The target is bacterial dihydrofolate reductase.

Target sequence: MIVTFVVAAAANNAIGKDNQLLWHLPTDLKHFKTITSGHTIIMGRKTFDSMGKPLPNRRNIIITRNQDLKIDGATVTQSLDQALELCNDEAEVFVIGGAEIYKAALDRTDKIYLTRVHKSFEGDAYFPDLDPEKWTEVAREDHAADEKNSLDFSFITLESK

Starting minibinder sequence: QKKIDLDLSGAKTPLEADEKLVKAFNKAGITAPMKMAFMQDPDGFKDPNLKKQAQDAFEKLDAYKAWLKKNQ

Predicted structure:
């Protein structure tokens, strides 16, 4: 089983500010849907609460201390280890945030689908700096701003060495 | 329930229109995970307040997309 991050980060690695939107990039939203549909997504409770429901066509696993919580259409777990144990028969699982979950899962992560947004934003949550001795860029697609997307961005695939 | 107050008049570039959209969504309390869920399954919410929010967001995204098409 490989553990893969899906994340969009600004040029300065900002991924959030006070739970606010930083950008609107519909091509990135499609990219996320294409990557994760038919697979398992793992997220923290705060991210799930903001979504308001499980995403369709995906197995939704939520990490929270509250084991008594039941969510229709989702699986609730108490830890990253418990979440990953439920996925032992799967080839690839996706971690989709938030910042605390990315930080907790980084040493367990084999691949990163990184959307690099080519503008810096002030943030209070940041994607961790990646050690270039441990991570290799293996694919890249550059996208200029267009009629749907107001910013330049790149889809970058990183693999652990 | 906060309605999205999107006013694209005065925007002269796609970046200016995007900044107005992002600001309007943030003022309405719409987060990135909320917007992702709204856009992938706008009709799938059971909570009537979230369903109304998703419908309002979709309507404003349609207006934003129409503005971009006219100003390309």
């Amino acid at each position: 089983m490989i553990v893969t991050f899906v994340v969009a980060a600004a040029a300065n690695n900002a991924i959030g500010k006070d739970n606010q939107l930083l950008w609107h990039l519909p091509t990135d939203l499609k990219h996320f849907k294409t990557i994760t549909s038919g697979h398992t997504i793992i997220m923290g409770r705060k991210t799930f609460d903001s979504m308001g429901k499980p995403l369709p066509n995906r197995r939704n696993i939520i990490i929270t201390r509250n084991q008594d919580l039941k969510i229709d259409g989702a699986t609730v777990t108490q830890s990253l280890d418990q979440a990953l144990e439920l996925c032992n028969d799967e080839a690839e699982v996706f971690v989709i945030g938030g910042a605390e979950i990315y930080k907790a899962a980084l040493d367990r992560t084999d691949k990163i689908y990184l959307t690099r947004v080519h503008k810096s934003f002030e943030g209070d949550a940041y994607f961790p700096d990646l050690d270039p001795e441990k991570w290799t860029e293996v694919a890249r697609e550059d996208h200029a701003a267009d009629e749907k997307n107001s910013l330049d961005f790149s889809f970058i695939t990183l693999e652990s060495k | 329930q906060k309605k999205i107050d999107l006013d694209l008049s005065g925007a002269k570039t796609p970046l200016e229109a995007d900044e107005k959209l992002v600001k309007a969504f943030n003022k309405a309390g719409i987060t990135a995970p909320m917007k992702m869920a709204f856009m992938q399954d706008p009709d799938g919410f059971k909570d009537p307040n979230l369903k109304k929010q998703a419908q309002d967001a979709f309507e404003k995204l349609d207006a934003y997309k129409a503005w971009l098409k006219k100003n390309q």

Every structure and outcome described here is a computed prediction, and none is a measurement.

The first variant makes the replacement Phe45Asn in the loop after the binder's second helix, and it is predicted to be tolerated. Phenylalanine rests against target Gly52 and Lys53, whereas asparagine hydrogen-bonds to that lysine. A polar contact apparently serves about as well as the ring here. The starting design remains the incumbent.

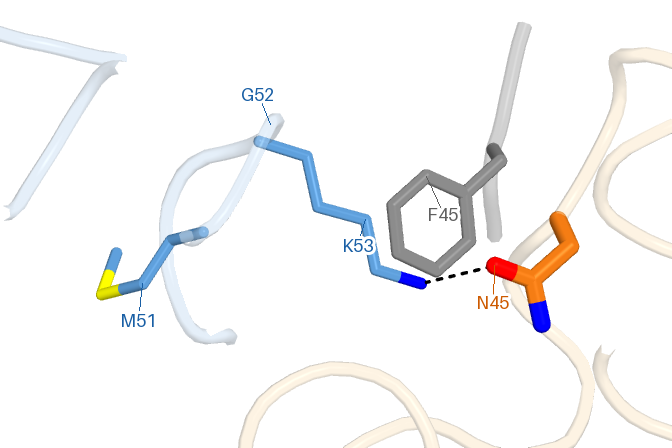
Phe45Asn beside target Met51, Gly52 and Lys53, with the old side chain gray, the new one orange and target residues blue. Dashes in these pictures mark polar contacts in a single prediction; the text goes by what most predictions agree on, which may be fewer bonds.

Combining Phe25Arg in the first helix with Phe45His has a strongly negative predicted effect. The variant cannot be placed reliably on the target, so its contacts are unknown. Binder Phe25 normally lies against target Leu21, a nonpolar partner ill suited to a charged group. That makes arginine the likelier culprit, although histidine may contribute.

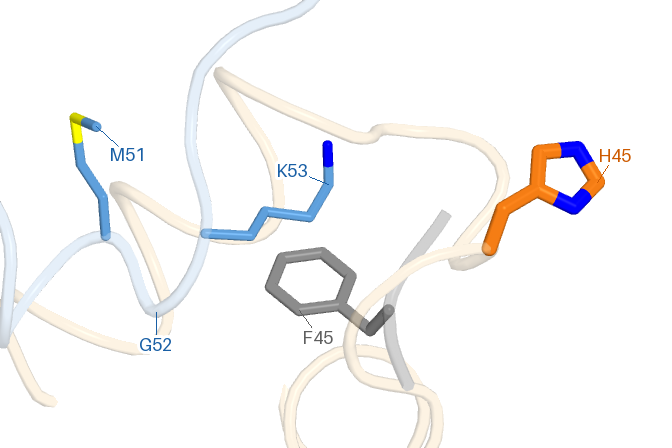
Phe45His near target Met51, Gly52 and Lys53, with the variant overlaid on the incumbent's pose.

Lys35Tyr, in the second helix, is expected to enhance affinity. Tyrosine preserves the lysine's contact with target Leu21 and its hydrogen bond to target His24, and adds packing against that histidine and target Leu29. The ring probably covers this patch better than a flexible chain while still offering a polar tip. Despite some lost contacts nearby, this variant becomes the incumbent.

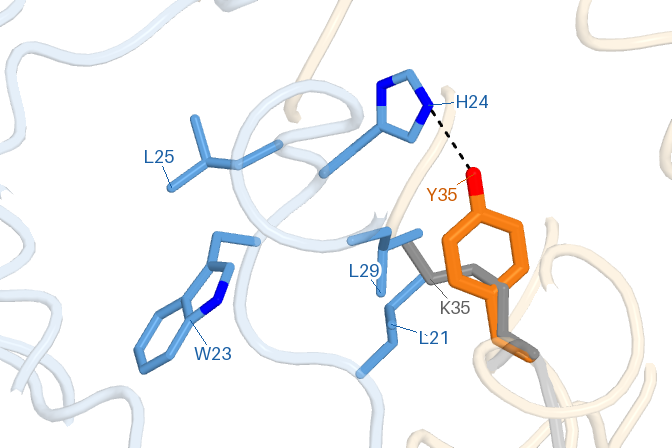
Lys35Tyr among target Leu21, Trp23, His24, Leu25 and Leu29.

Val22Ile in the first helix and Met36Leu in the second are together predicted to be advantageous. Isoleucine, one carbon larger than valine, keeps target Leu21 and Trp23 and also reaches His24. Leucine retains target Phe32 but gives up methionine's contacts with Leu29 and Met51. Either the added reach or leucine's lower flexibility could help, and their contributions cannot be separated. Both are carried forward.

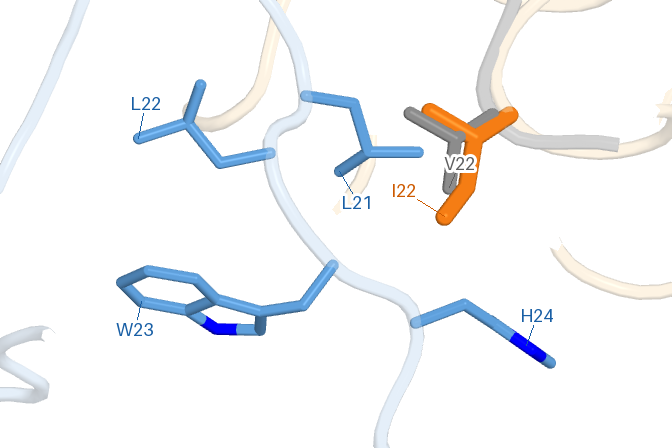
Val22Ile beside target Leu21, Leu22, Trp23 and His24.

For Pro33Leu with Leu36Ile, both in the second helix, the predicted effect is negative. Binder position 33 trades target Asn19 for Thr47 while staying against Ser50 and Met51. Isoleucine adds target Leu29 and Leu55 to Phe32, but binder Gln40 loses its own contacts with those leucines. The new side chains may shift the helix unfavorably, and neither is kept.

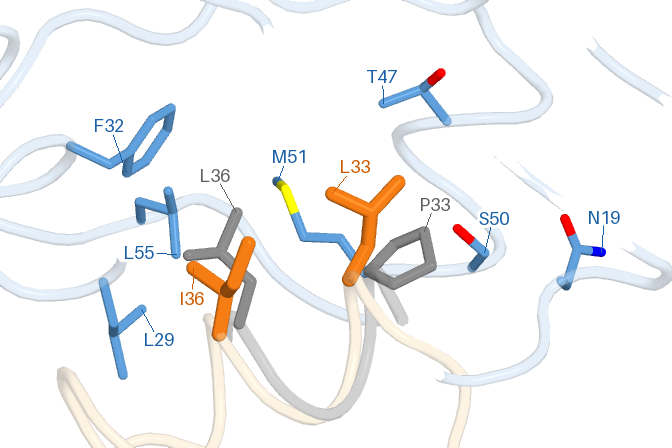
Pro33Leu and Leu36Ile with target Asn19, Leu29, Phe32, Thr47, Ser50, Met51 and Leu55.

In the first helix, Leu15Phe with Asp18Thr is expected to reduce affinity. Binder Leu15 only grazes target Ser150, and phenylalanine does little more, brushing Ser150 and Leu151. Threonine still touches the serine but lacks aspartate's hydrogen bond to it. Losing that bond is a plausible cost, though the paired replacement leaves this uncertain.

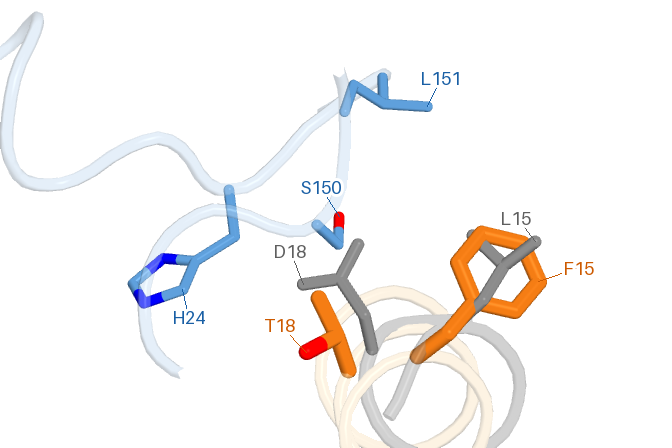
Leu15Phe and Asp18Thr near target His24, Ser150 and Leu151.

Ala32Leu, at the start of the second helix, and Asp41Leu, in the following loop, are predicted to be severely damaging as a pair. No dependable binding arrangement emerges. In the incumbent, Ala32 forms a backbone hydrogen bond with target Asn19 and sits against target Leu21, while Asp41 makes a salt bridge to target Lys53 and touches Pro56. Crowding at the close backbone approach and removal of the charge are both possible causes.

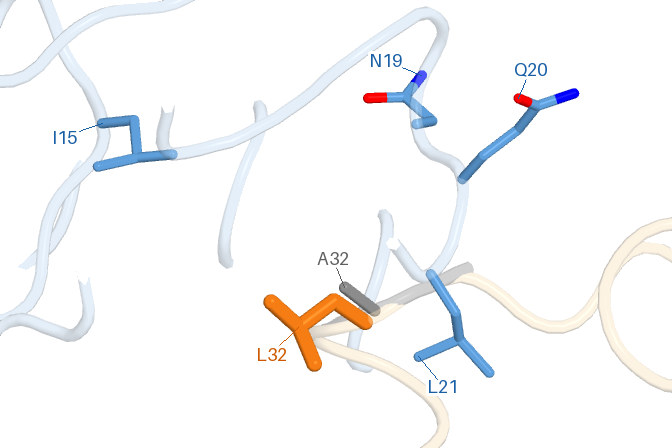
Ala32Leu with target Ile15, Asn19, Gln20 and Leu21.

Gln40Trp, at the end of the second helix, has a negative predicted effect. Glutamine hydrogen-bonds to target Arg58 and the Leu29 backbone while touching Lys33 and Leu55. Tryptophan spreads across target Phe32, Lys33, Leu55, Pro56 and Arg58 but makes neither bond. Broader coverage seems a poor exchange for an amide that can both donate and accept hydrogen bonds.

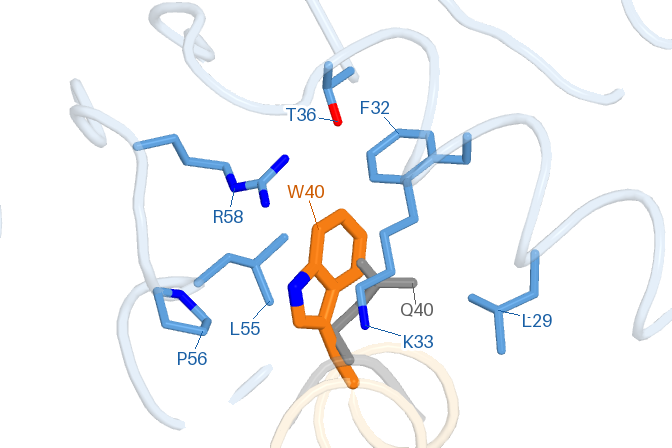
Gln40Trp among target Leu29, Phe32, Lys33, Leu55, Pro56 and Arg58.

A variant carrying Asn26Glu in the first helix and Gln72Asp at the C-terminus is expected to reduce affinity sharply. Asparagine lies against target Gln20 and Leu21 and hydrogen-bonds to the latter's backbone. Glutamate, longer and lacking a donor, keeps only Gln20. The binder's terminus loses just a faint contact with target Glu147, so suspicion falls mainly on position 26.

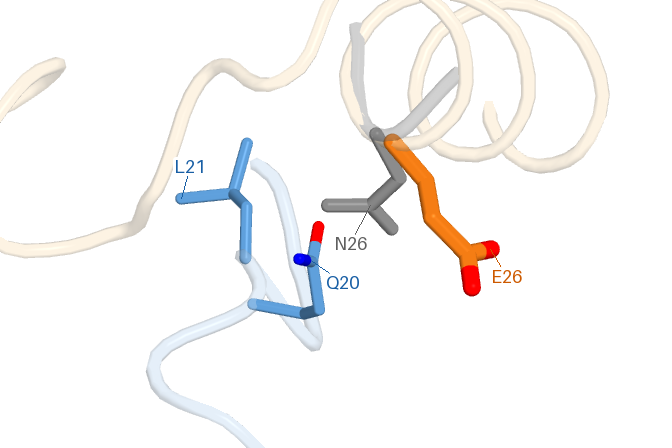
Asn26Glu beside target Gln20 and Leu21.

Glu59Lys reverses a charge in the third helix, and its predicted effect is neutral. Neither side chain makes a lasting contact with the target, which probably explains the indifference. The incumbent keeps its glutamate.

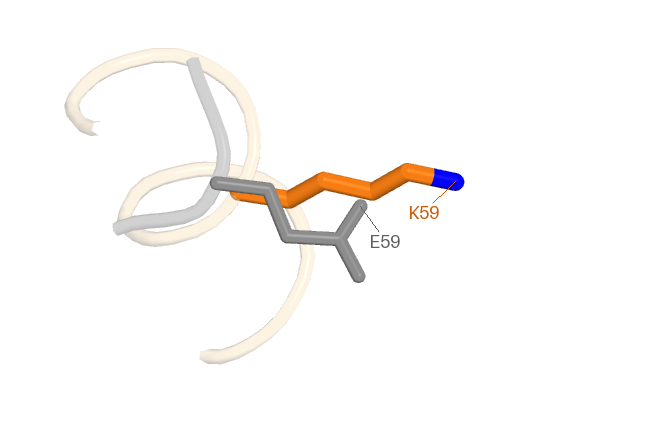
Glu59Lys, with no target residue near enough to draw.

Leu21His and Ile22Tyr, neighbors in the binder's first helix, are jointly predicted to be highly damaging. Histidine touches target His24 just as leucine does. Tyrosine keeps target Leu21 and Trp23 but leaves His24 for Leu22, where it also bonds to the backbone. The contacts alone do not explain so large a loss; the bulky ring or the more polar histidine may disturb how the helix sits.

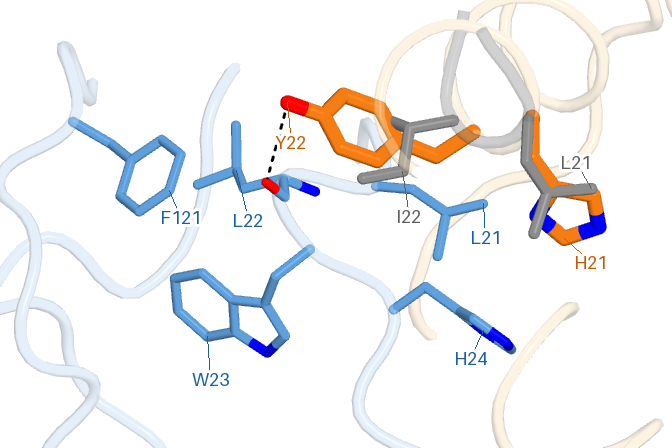
Binder Leu21His and Ile22Tyr with target Leu21, Leu22, Trp23, His24 and Phe121.

With Leu15Ala in the first helix and Leu61Phe in the third, the predicted effect is strongly negative. Alanine gives up a slight touch on target Ser150, while phenylalanine turns a marginal contact with target His24 into packing against His24 and Pro26. Little is visibly lost at the interface, so the cause may lie in the packing between the binder's own helices.

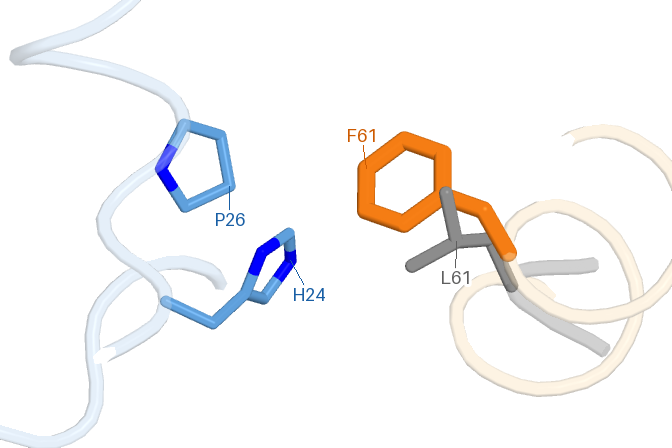
Leu61Phe beside target His24 and Pro26.

Ala37Ile, in the second helix, is expected to reduce affinity greatly. Alanine touches target Met51, and isoleucine extends to target Lys53 and Leu55 as well. Since this replacement stands alone, the penalty belongs to it. The helix may need a small residue here to sit close to the target, and branching near the backbone also makes isoleucine less suited to a helix than alanine.

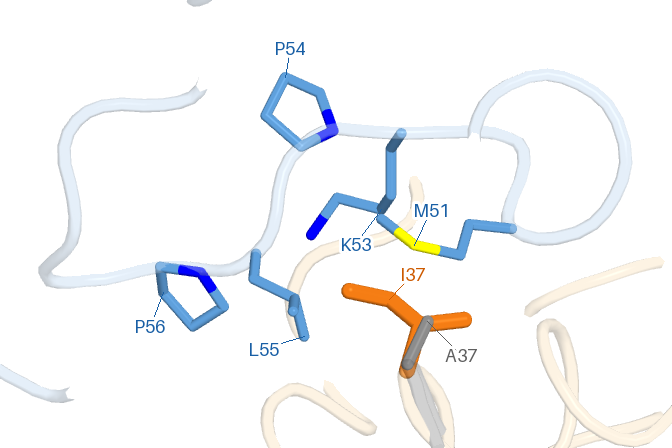
Ala37Ile near target Met51, Lys53, Pro54, Leu55 and Pro56.

Pairing Asp18Leu in the first helix with Leu61Asn in the third is predicted to be damaging. The new leucine reaches target His24, Lys148, Asn149 and Ser150, but its side chain cannot hydrogen-bond to the serine. Asparagine, like its predecessor, only skims target His24. Both variants that remove binder Asp18 lose the same bond and fare worse, which suggests that it matters, although neither isolates it.

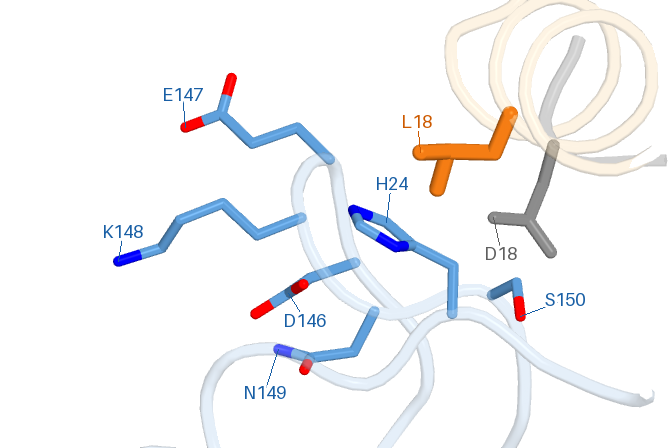
Asp18Leu with target His24 and the stretch from Asp146 to Ser150.

Pro33Val with Leu36Lys, in the second helix, has a negative predicted effect. Valine exchanges target Asn19 for Thr47, as leucine does at this position. Lysine touches target Leu29 as well as Phe32, but brings a charge to a nonpolar patch. That mismatch may be costly, as may losing proline, which suits the first turn of a helix.

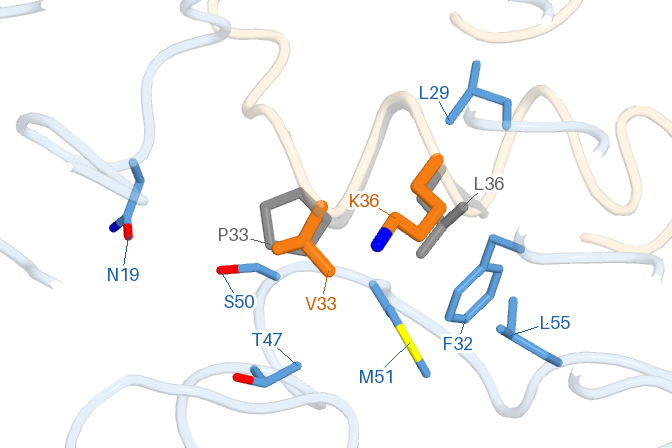
Pro33Val and Leu36Lys with target Asn19, Leu29, Phe32, Thr47, Ser50, Met51 and Leu55.

Gly44Thr, in the loop after the second helix, is expected to enhance affinity substantially and gives a new incumbent. Direct contacts hardly explain this: glycine grazes target Lys53, and threonine merely adds a light touch on Pro56. Elsewhere, binder Leu15, Asp18 and Leu36 gain packing against target Ser150, His24 and Leu29, respectively. Binder Leu21 leaves target His24, binder Ala32 leaves target Leu21, and binder Asp41 loses its salt bridge. Threonine may restrict a flexible loop and thereby reseat the whole binder.

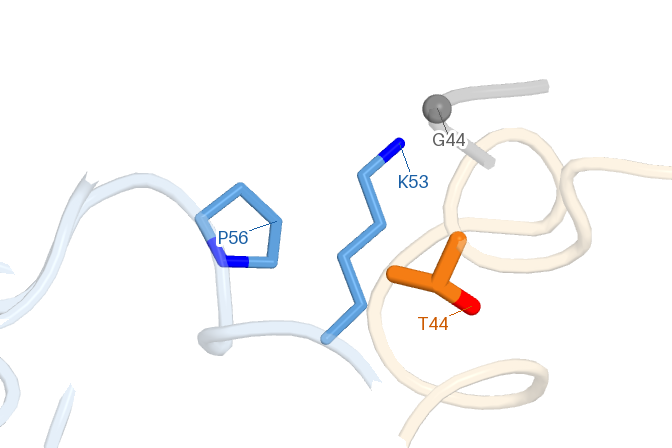
Gly44Thr near target Lys53 and Pro56.

Lys69Arg, late in the third helix, is predicted to be very damaging. The charge is unchanged, and locally only a fleeting contact with target Glu147 disappears. However, the packing just gained by binder Leu15, Asp18 and Leu36 is lost, while binder Leu21 and Ala32 recover their earlier partners. This suggests a drift toward the previous seating, though the contacts do not show why arginine would cause it. Lysine stays.

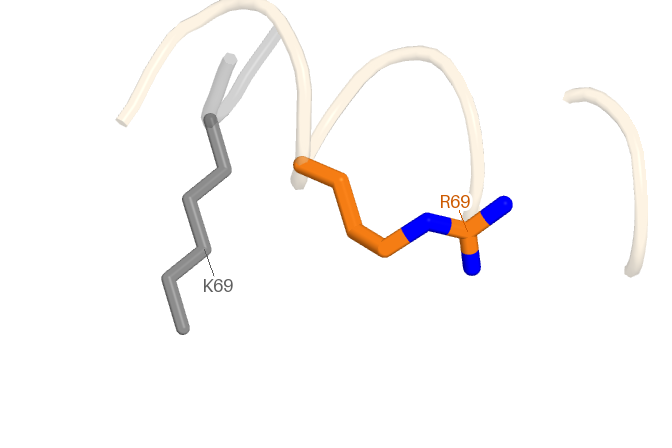
Lys69Arg, with the earlier binder overlaid on the new pose and no target residue near enough to draw.

The best design carries Val22Ile, Lys35Tyr, Met36Leu and Gly44Thr. Its interface is modelled with confidence, and its predicted advantage over the start is large.

Final sequence: QKKIDLDLSGAKTPLEADEKLIKAFNKAGITAPMYLAFMQDPDTFKDPNLKKQAQDAFEKLDAYKAWLKKNQ

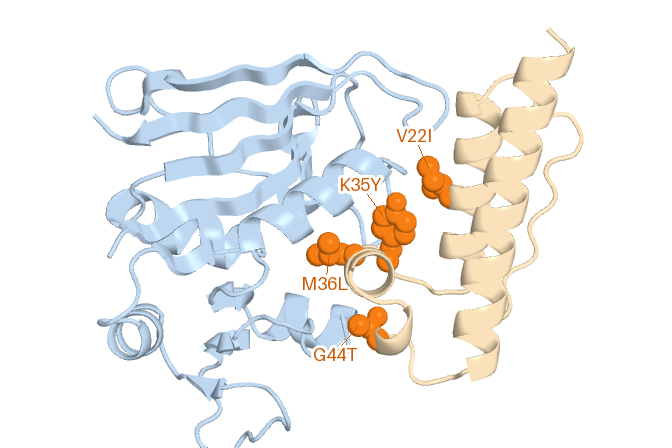
The final complex, with the target pale blue, the binder pale orange and the side chains that differ from the start as orange spheres.

The predictions favor a binder that covers target Leu21, Trp23, His24, Leu29 and Phe32 with well-fitted, largely nonpolar side chains. On this scaffold, that means medium aliphatic residues at 22 and 36, phenylalanine at 25, and a tyrosine at 35 that both packs and hydrogen-bonds. Near target Met51, they favor keeping binder Ala37 small and, less certainly, retaining Pro33.

Around that center, the preferred designs keep specific hydrogen bonds: binder Asp18 to target Ser150, binder Asn26 to the target Leu21 backbone, the binder Ala32 backbone to that of target Asn19, and binder Gln40 to target Arg58 and the Leu29 backbone. Of these positions, only 40 is tested alone. In the final model, binder Asp62 and Lys65 add polar contacts at target Glu147 and Lys148, but neither is varied. Threonine is strongly favored over glycine at binder position 44, as is lysine over arginine at 69, although both lie at the fringe of the interface. Positions 45 and 59 each tolerate the replacement tried alone there.

The predictions argue against placing charges on the nonpolar patch, trading hydrogen bonds for bulk, and enlarging a side chain merely to touch more of the target.